# A nanobody against a putative Erwinia T6SS immunity lipoprotein

The starting design is a nanobody that rests all three CDRs and part of its framework against a putative T6SS immunity periplasmic lipoprotein from Erwinia.

Target: MKKSLFLFMVMMLLSGCGLQDYPVFRYQGEVFVPDDNLVCIKSASNDMLTFYTISSTEDDHKTDLAVGRDIKKQYPDTCIRLVLTPGVEYTMLYILNGVKYRVVFDSNGTINRSP

Starting nanobody: QVQLQESGGGLVQAGESLRLSCAASGGTSSIDWMGWFRQAPGKEREFVASIFWDDGATYAMDFVKGRFTISRDNSKNTLYLQMNSLKPEDTAVYYCAAVTASSTSTRLTYKRYWGQGTQVTVSS

Predicted structure:
């Protein structure tokens, strides 16, 4: 029982999920919103966009509103069509040249840097 | 406080070209990007193309497919749209927009300014 409880605690500590304490997408992303139906990732011309997801506060980020997995996009082909609802906060996670970015924005293109 | 004045619109036949100009004046030092939008009768305004003022990066919608070229002259604070191979579907009021950026420690926000528009009519 004591050895079993120790292993359980050790496994909880190993799964502790210190992984949840580290931001997976730690770098501040940069987007612009030319219209309320389009969001574009700003990048250097040699950077390769390979992944993105967009979710929102409307459902507490439970579903992806837009997804690109295993893609190969470069400037200027980094715009994503999505109708943006006023008053809603959107989070995009994306991988650009292997670097994991996060950006929080709204339908006016306002960037919230306090995630 | 940014003021925008478009010019260069007019009536042309399909296949012809036009060059739109947009002169920016007033608080232009904080411009982040400028761009072109268009609104056809009975339709919503749609984004056409943009150019960033610092590095000249451009973004354009697929429907112009290399027919339209956005450019700028930083010394004159002037935006251009070269429109080639015009089609009747390009008929719209074309609006210039300028977007200024302001930044705090927690937010990057934008203010958008619009010109009055210039009519482009393409007859078949």
């Amino acid at each position: 029982m004591k050895k079993s409880l120790f292993l359980f605690m050790v496994m909880m500590l190993l799964s502790g999920c210190g992984l949840q304490d580290y931001p997976v997408f730690r770098y501040q992303g940069e987007v612009f919103v030319p219209d309320d139906n389009l969001v574009c990732i700003k990048s250097a011309s040699n950077d390769m966009l390979t992944f993105y997801t967009i979710s929102s506060t409307e459902d507490d980020h439970k579903t992806d509103l837009a997804v690109g997995r295993d893609i190969k996009k470069q400037y200027p082909d980094t715009c994503i069509r999505l109708v943006l609802t006023p008053g809603v906060e959107y989070t995009m996670l994306y991988i650009l040249n292997g670097v994991k970015y996060r950006v929080v924005f709204d339908s006016n293109g306002t960037i919230n840097r306090s995630p | 406080q940014v003021q925008l004045q478009e010019s260069g619109g007019g009536l042309v036949q399909a296949g012809e070209s036009l060059r739109l100009s947009c002169a920016a004046s007033g608080g232009t030092s904080s411009i982040d990007w400028m761009g072109w939008f268009r609104q056809a009768p009975g339709k919503e305004r749609e984004f056409v193309a943009s150019i960033f003022w610092d590095d000249g990066a451009t973004y354009a919608m697929d429907f112009v497919k290399g027919r339209f070229t956005i450019s700028r002259d930083n010394s004159k604070n002037t935006l251009y749209l070269q429109m080639n191979s015009l089609k009747p579907e390009d008929t719209a009021v074309y609006y210039c927009a300028a977007v200024t950026a302001s930044s705090t420690s927690t937010r990057l926000t934008y203010k958008r300014y619009w010109g009055q528009g210039t009519q482009v009519t393409v007859s078949s």

Numbering is sequential along each chain, and residues are the binder's unless marked as the target's. W33, F37, F47 and F52 gather around target F32 and P34, while A57 and Y59 lie against target Y75. CDR3 runs along target G109 to R113, and R112 hydrogen-bonds to the backbone of target V33 and P34. All structures and outcomes here are computed predictions, untested by experiment.

## CDR3 and the patch around target F32

The first design combines R107K and L108R. R107 only grazes the target, whereas L108 pairs backbones with target I111 and leans on target I111 and R113. It is predicted to bind far worse. No reliable pose emerges, so the cause is unclear.

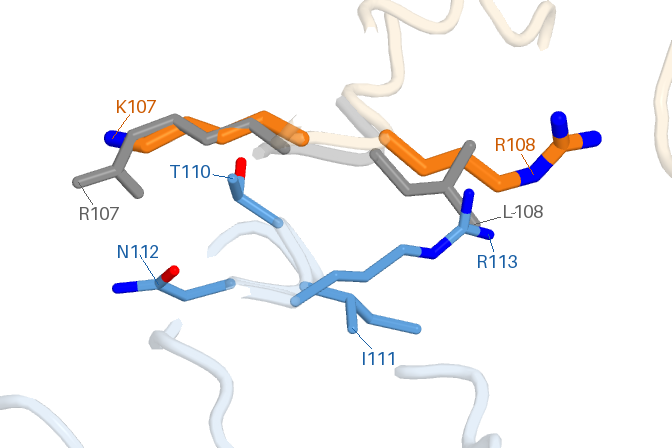
L108R and R107K beside target T110 to R113, with old side chains gray, new ones orange and target residues blue. Each close-up shows one of several predicted models, with close polar atoms joined by dashes; the discussion ignores those that don't recur across predictions.

Next come F52M, R107K and Y110D, where F52 touches target F32 and K42 and Y110 covers target G109. The predicted effect is strongly negative, again without a dependable structure to interpret.

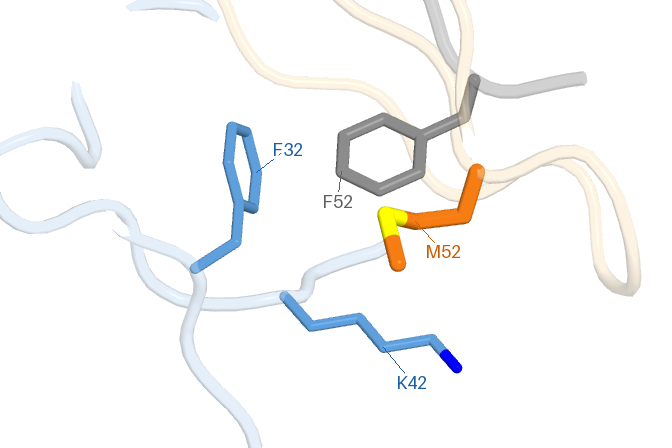
F52M with target F32 and K42.

R107K and Y110D together change a glancing contact and the ring over target G109. This design underperforms badly in silico. D110 finds no stable partner and T109 slips off target T110, suggesting a looser CDR3 in this background.

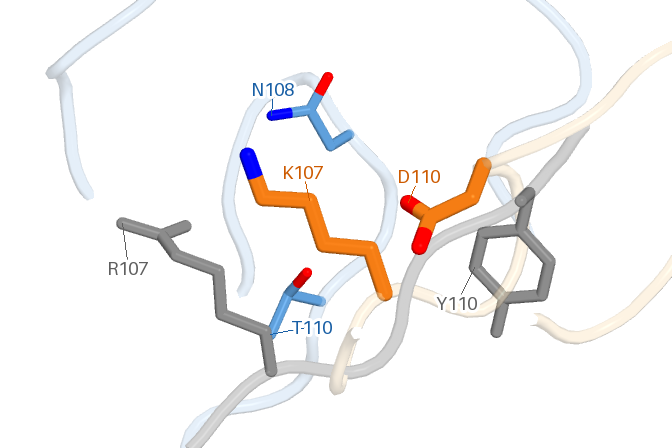
Y110D and R107K near target N108 and T110, with the old binder overlaid on the new pose.

S50V joins F52M and L108R, altering a serine that skims target F32, the ring on that same residue, and the leucine on target I111. The design is predicted to bind better and becomes the baseline. V50 and M52 both meet target F32, R108 keeps the backbone pairing, and D32 gains a salt bridge to target K42. Better hydrophobic cover of target F32 is a plausible reason, though no mutation is isolated.

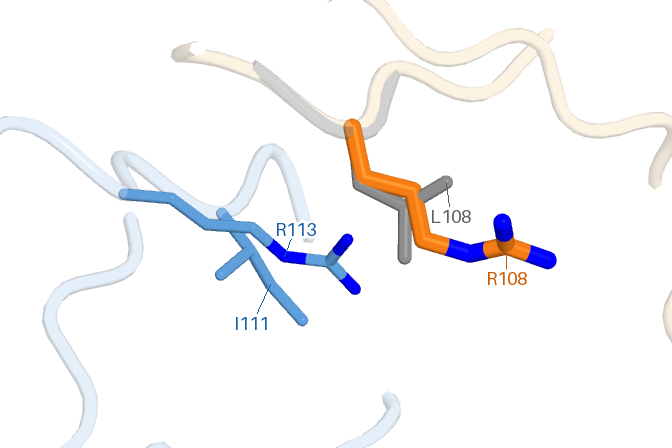
L108R with target I111 and R113.

D32K, Y110I and R112Q replace the partners of target K42, target G109 and the target V33/P34 backbone, respectively. They are predicted to impair binding severely, and the pose is uncertain. Placing lysine near lysine and disturbing the arginine's hydrogen bonds could both contribute.

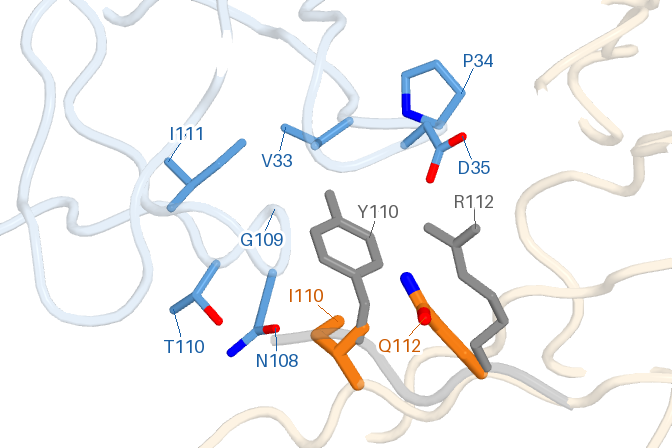
Y110I and R112Q overlaid on the earlier pose, near target V33 to D35 and N108 to I111.

S105D and R108G change a serine that brushes target R113 and the residue paired with target I111. Predicted binding is much worse. G108 loses the backbone hydrogen bond and T109 leaves target T110, perhaps because glycine makes this stretch too flexible.

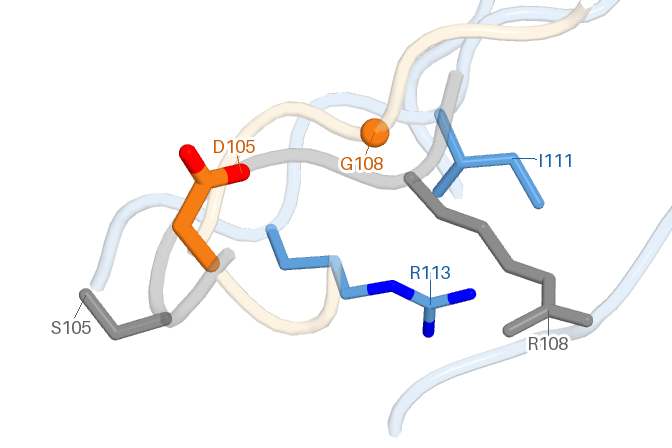
R108G and S105D with target I111 and R113.

## Target K42, the Y75 region and neighboring contacts

V50S and A57G alter the side chains resting on target F32 and Y75. The pair falls far short of the baseline in silico, with no trustworthy pose. Both remove nonpolar surface, which may be the cost.

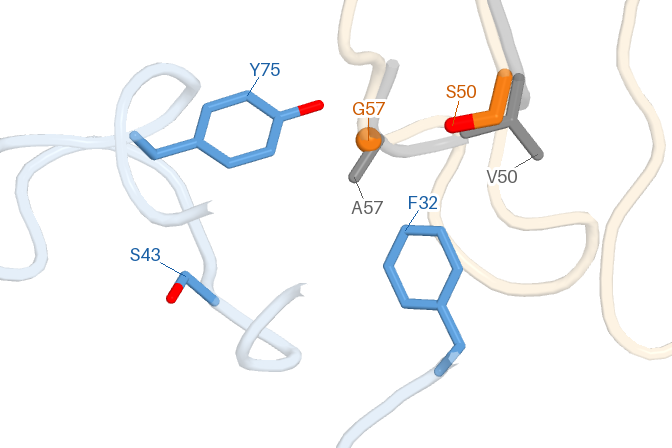
A57G and V50S with target F32, S43 and Y75.

Y59H comes with T109N. In this baseline Y59 contacts target F32, Y75, P76 and C79 and bonds to the target S43 backbone, while T109 sits on target T110. The predicted effect is large and negative. H59 bonds to target S43 and T78 but loses target Y75, and N109 hardly reaches target T110, so the new polar contacts may not repay the lost packing.

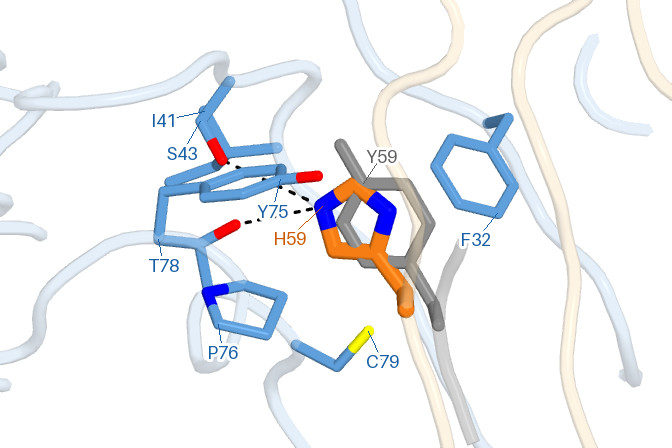
Y59H among target F32, S43, Y75, P76, T78 and C79.

D32S and R107K replace the aspartate bridging to target K42 and an arginine skimming target T110 to R113. This design outperforms the baseline in silico, and both mutations carry forward. Neither new residue makes much contact, but D54 and D55 now form salt bridges with target K42. That acidic pair may serve the lysine better than D32 does.

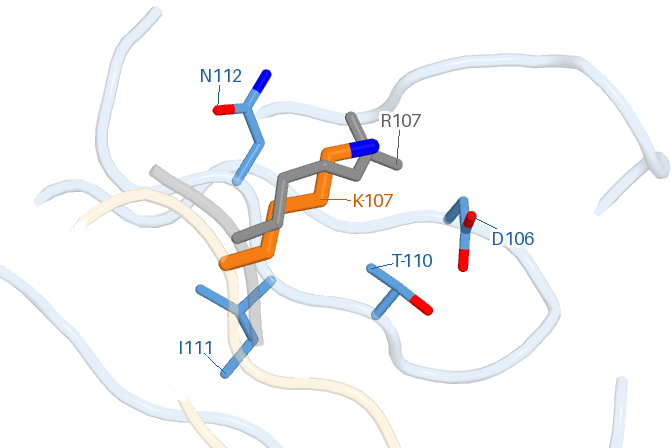
R107K near target D106, T110, I111 and N112.

M52L and R108P follow. M52 lies on target F32 and K42, and R108 now bridges to target E30 besides pairing with target I111. The design is predicted to bind far worse. L52 retains its contacts, but P108 disengages, probably because proline lacks a backbone NH and fits strand pairing poorly.

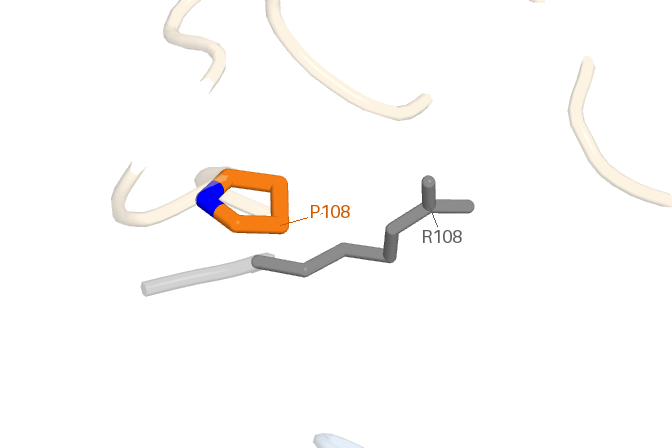
R108P, with the old binder overlaid on the new pose.

## The target's G109 to R113 edge and P34 loop

T104S and S105R change residues that only brush target R113. The predicted effect is neutral, and the baseline stays. Both replacements remain at the fringe, which likely explains the tolerance.

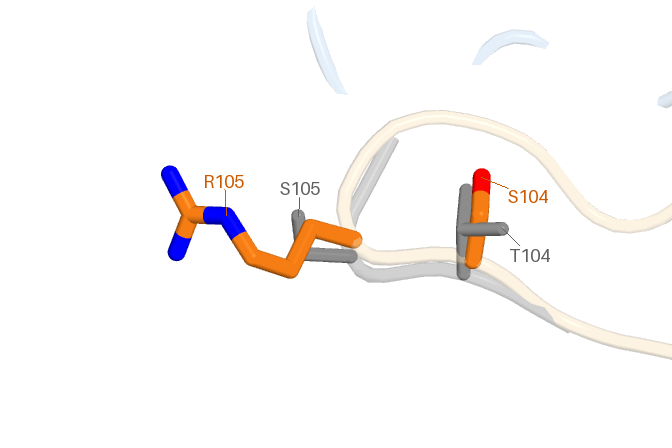
S105R and T104S on the binder.

W33M and Y110F swap the tryptophan spanning target F32 and P34 and the tyrosine on target G109. Together they are predicted to impair binding. F110 holds its place, but M33 misses target P34 and V50 loses target F32, suggesting that the broad indole helps organize this patch.

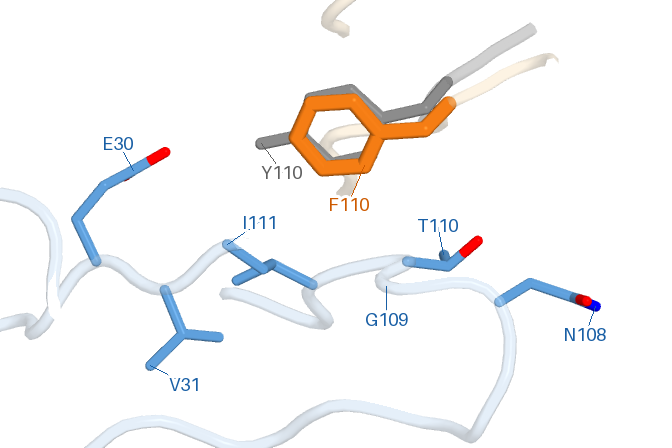
Y110F near target E30, V31 and N108 to I111.

R108I and R112V replace the arginines that reach target E30 and the target V33/P34 backbone. The design underperforms by a wide margin in silico. I108 keeps the backbone pairing without the salt bridge, V112 has no lasting contact, and D55 lets go of target K42 and Y75. These polar losses are the likely cause.

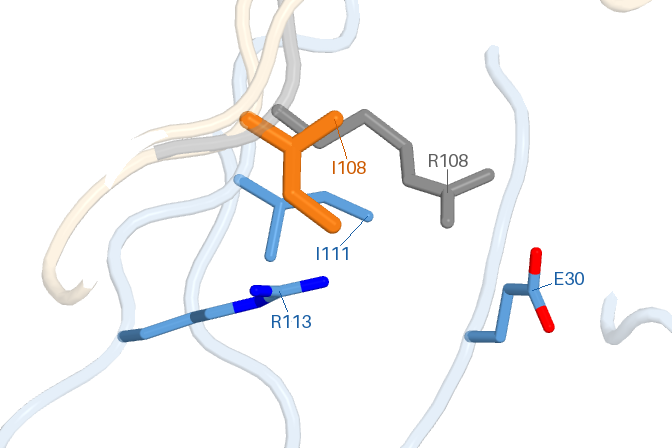
R108I with target E30, I111 and R113.

With M52D and Y110L, the residues on target F32/K42 and target G109 change. Binding is predicted to be much worse. L110 still touches target G109, while D52 abandons target F32 and bridges to target K42, which D54 loses. The design seems to give up hydrophobic contact merely to relocate a salt bridge.

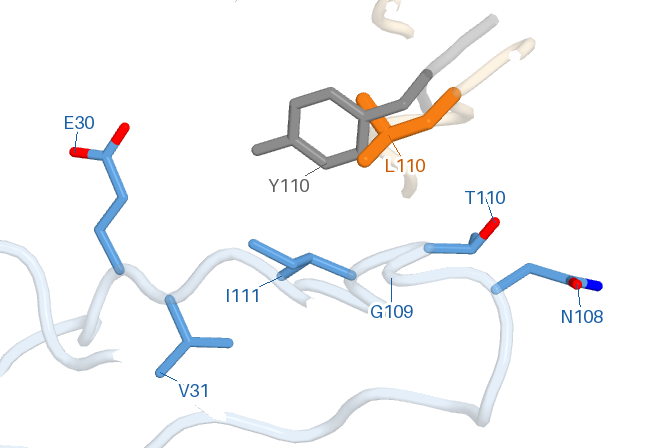
Y110L near target E30, V31 and N108 to I111.

V50S, M52L and R112K alter side chains on target F32 along with the arginine at the target V33/P34 backbone. The predicted effect is sharply negative, and the nanobody cannot be placed reliably. Serine offers less nonpolar surface, and lysine may not reproduce arginine's hydrogen bonding.

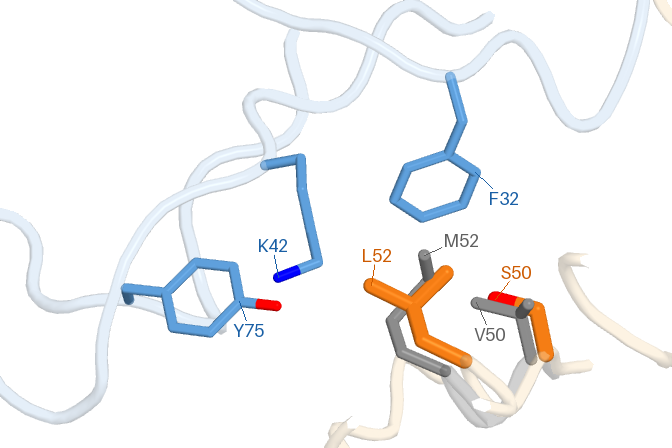
M52L and V50S with target F32, K42 and Y75.

K107R and R108L restore the starting residues, replacing a lightly engaged lysine and the partner of target E30. The design is predicted to bind about equally well, so the baseline is kept. L108 preserves the backbone pairing, and new hydrogen bonds from S103 and T104 to target R113 may offset the missing salt bridge.

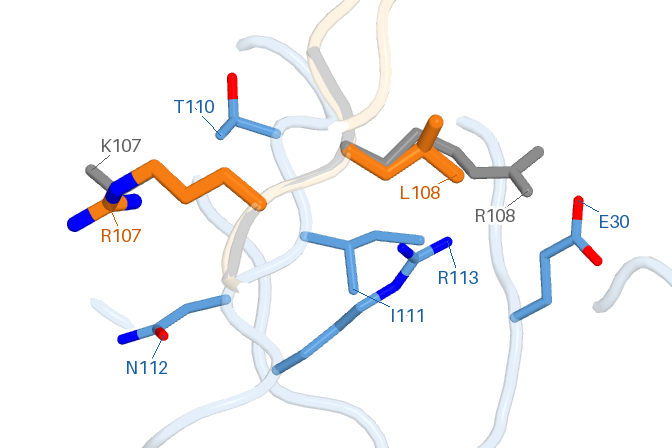
R108L and K107R with target E30 and T110 to R113.

Y59F, Y110H and R112Y change the residues on target D77/C79, target G109 and the target V33/P34 backbone. This combination underperforms in silico. F59 keeps its contacts, H110 bonds to the target G109 backbone, and R45 bridges to target D35. Y112 bonds to target V33 but not target P34, a loss that may outweigh those gains.

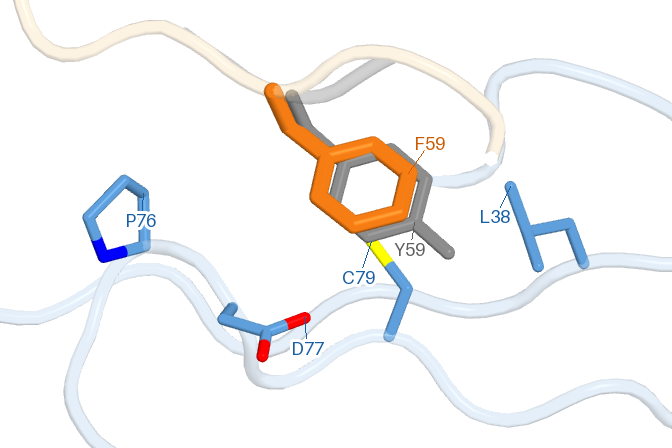
Y59F with target L38, P76, D77 and C79.

R108K and Y110D replace the arginine lying between target E30 and R113 and the ring on target G109. They are predicted to improve binding and enter the baseline. K108 stays paired with target I111 and bonds to the target V31 backbone, while T104 and K107 gain backbone hydrogen bonds to target R113. D110 makes little contact. Less repulsion from target R113 may help, and the earlier setbacks involving Y110D suggest that context matters.

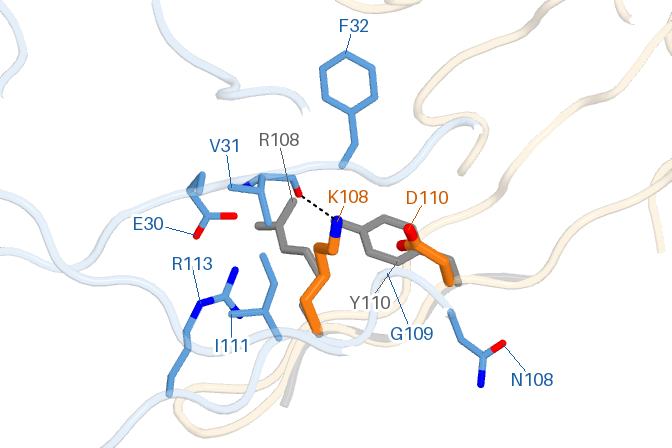
R108K and Y110D with target E30, V31, G109, I111 and R113.

A57K, Y59R and S105Y replace an alanine on target Y75/P76, a tyrosine on target D77/C79 and a serine grazing target R113. The design is predicted to bind far worse and has no credible pose. Long cationic side chains may fit poorly around target Y75, near target K42.

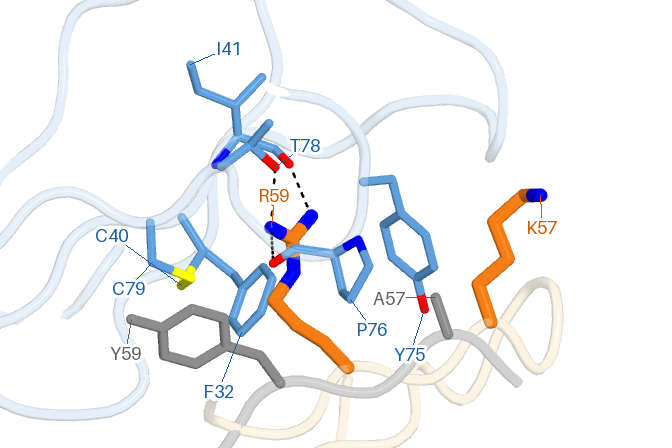
Y59R and A57K with target F32, Y75, P76, T78 and C79.

## The whole interface

The best design carries D32S, S50V, F52M, R107K, L108K and Y110D. It is predicted to bind far better than the start, with a confidently modelled interface.

Final nanobody: QVQLQESGGGLVQAGESLRLSCAASGGTSSISWMGWFRQAPGKEREFVAVIMWDDGATYAMDFVKGRFTISRDNSKNTLYLQMNSLKPEDTAVYYCAAVTASSTSTKKTDKRYWGQGTQVTVSS

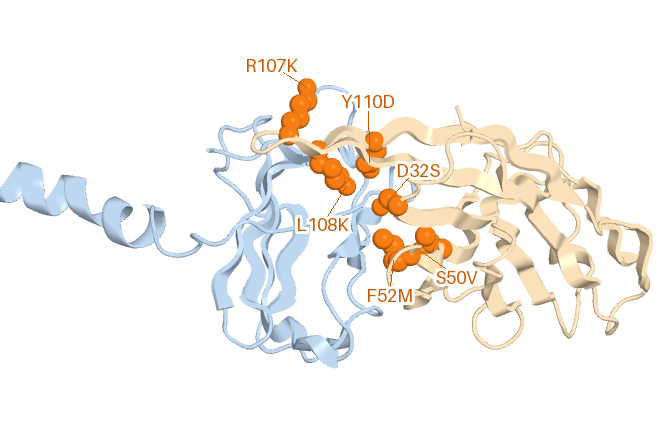
The final complex, with the target pale blue, the binder pale orange and side chains that differ from the start as orange spheres.

The predictions favor hydrophobic cover of target F32 and P34, supplied by W33, V50, M52 and framework F37 and F47. They also favor acidic D54 and D55 beside target K42, with small A57 and aromatic Y59 along target Y75 to C79.

In CDR3, they favor backbone pairing of T106 with target R113 and of position 108 with target I111, plus arginine at 112 for the target V33/P34 backbone. Position 108 accepts leucine, arginine or lysine, and 110 need not be aromatic in every background.

Mutations always come in groups here, so individual blame is tentative. Still, the predictions argue against glycine or proline at 108, replacing R112 or W33, polar residues at 50 or 52, and long basic side chains at 57 and 59.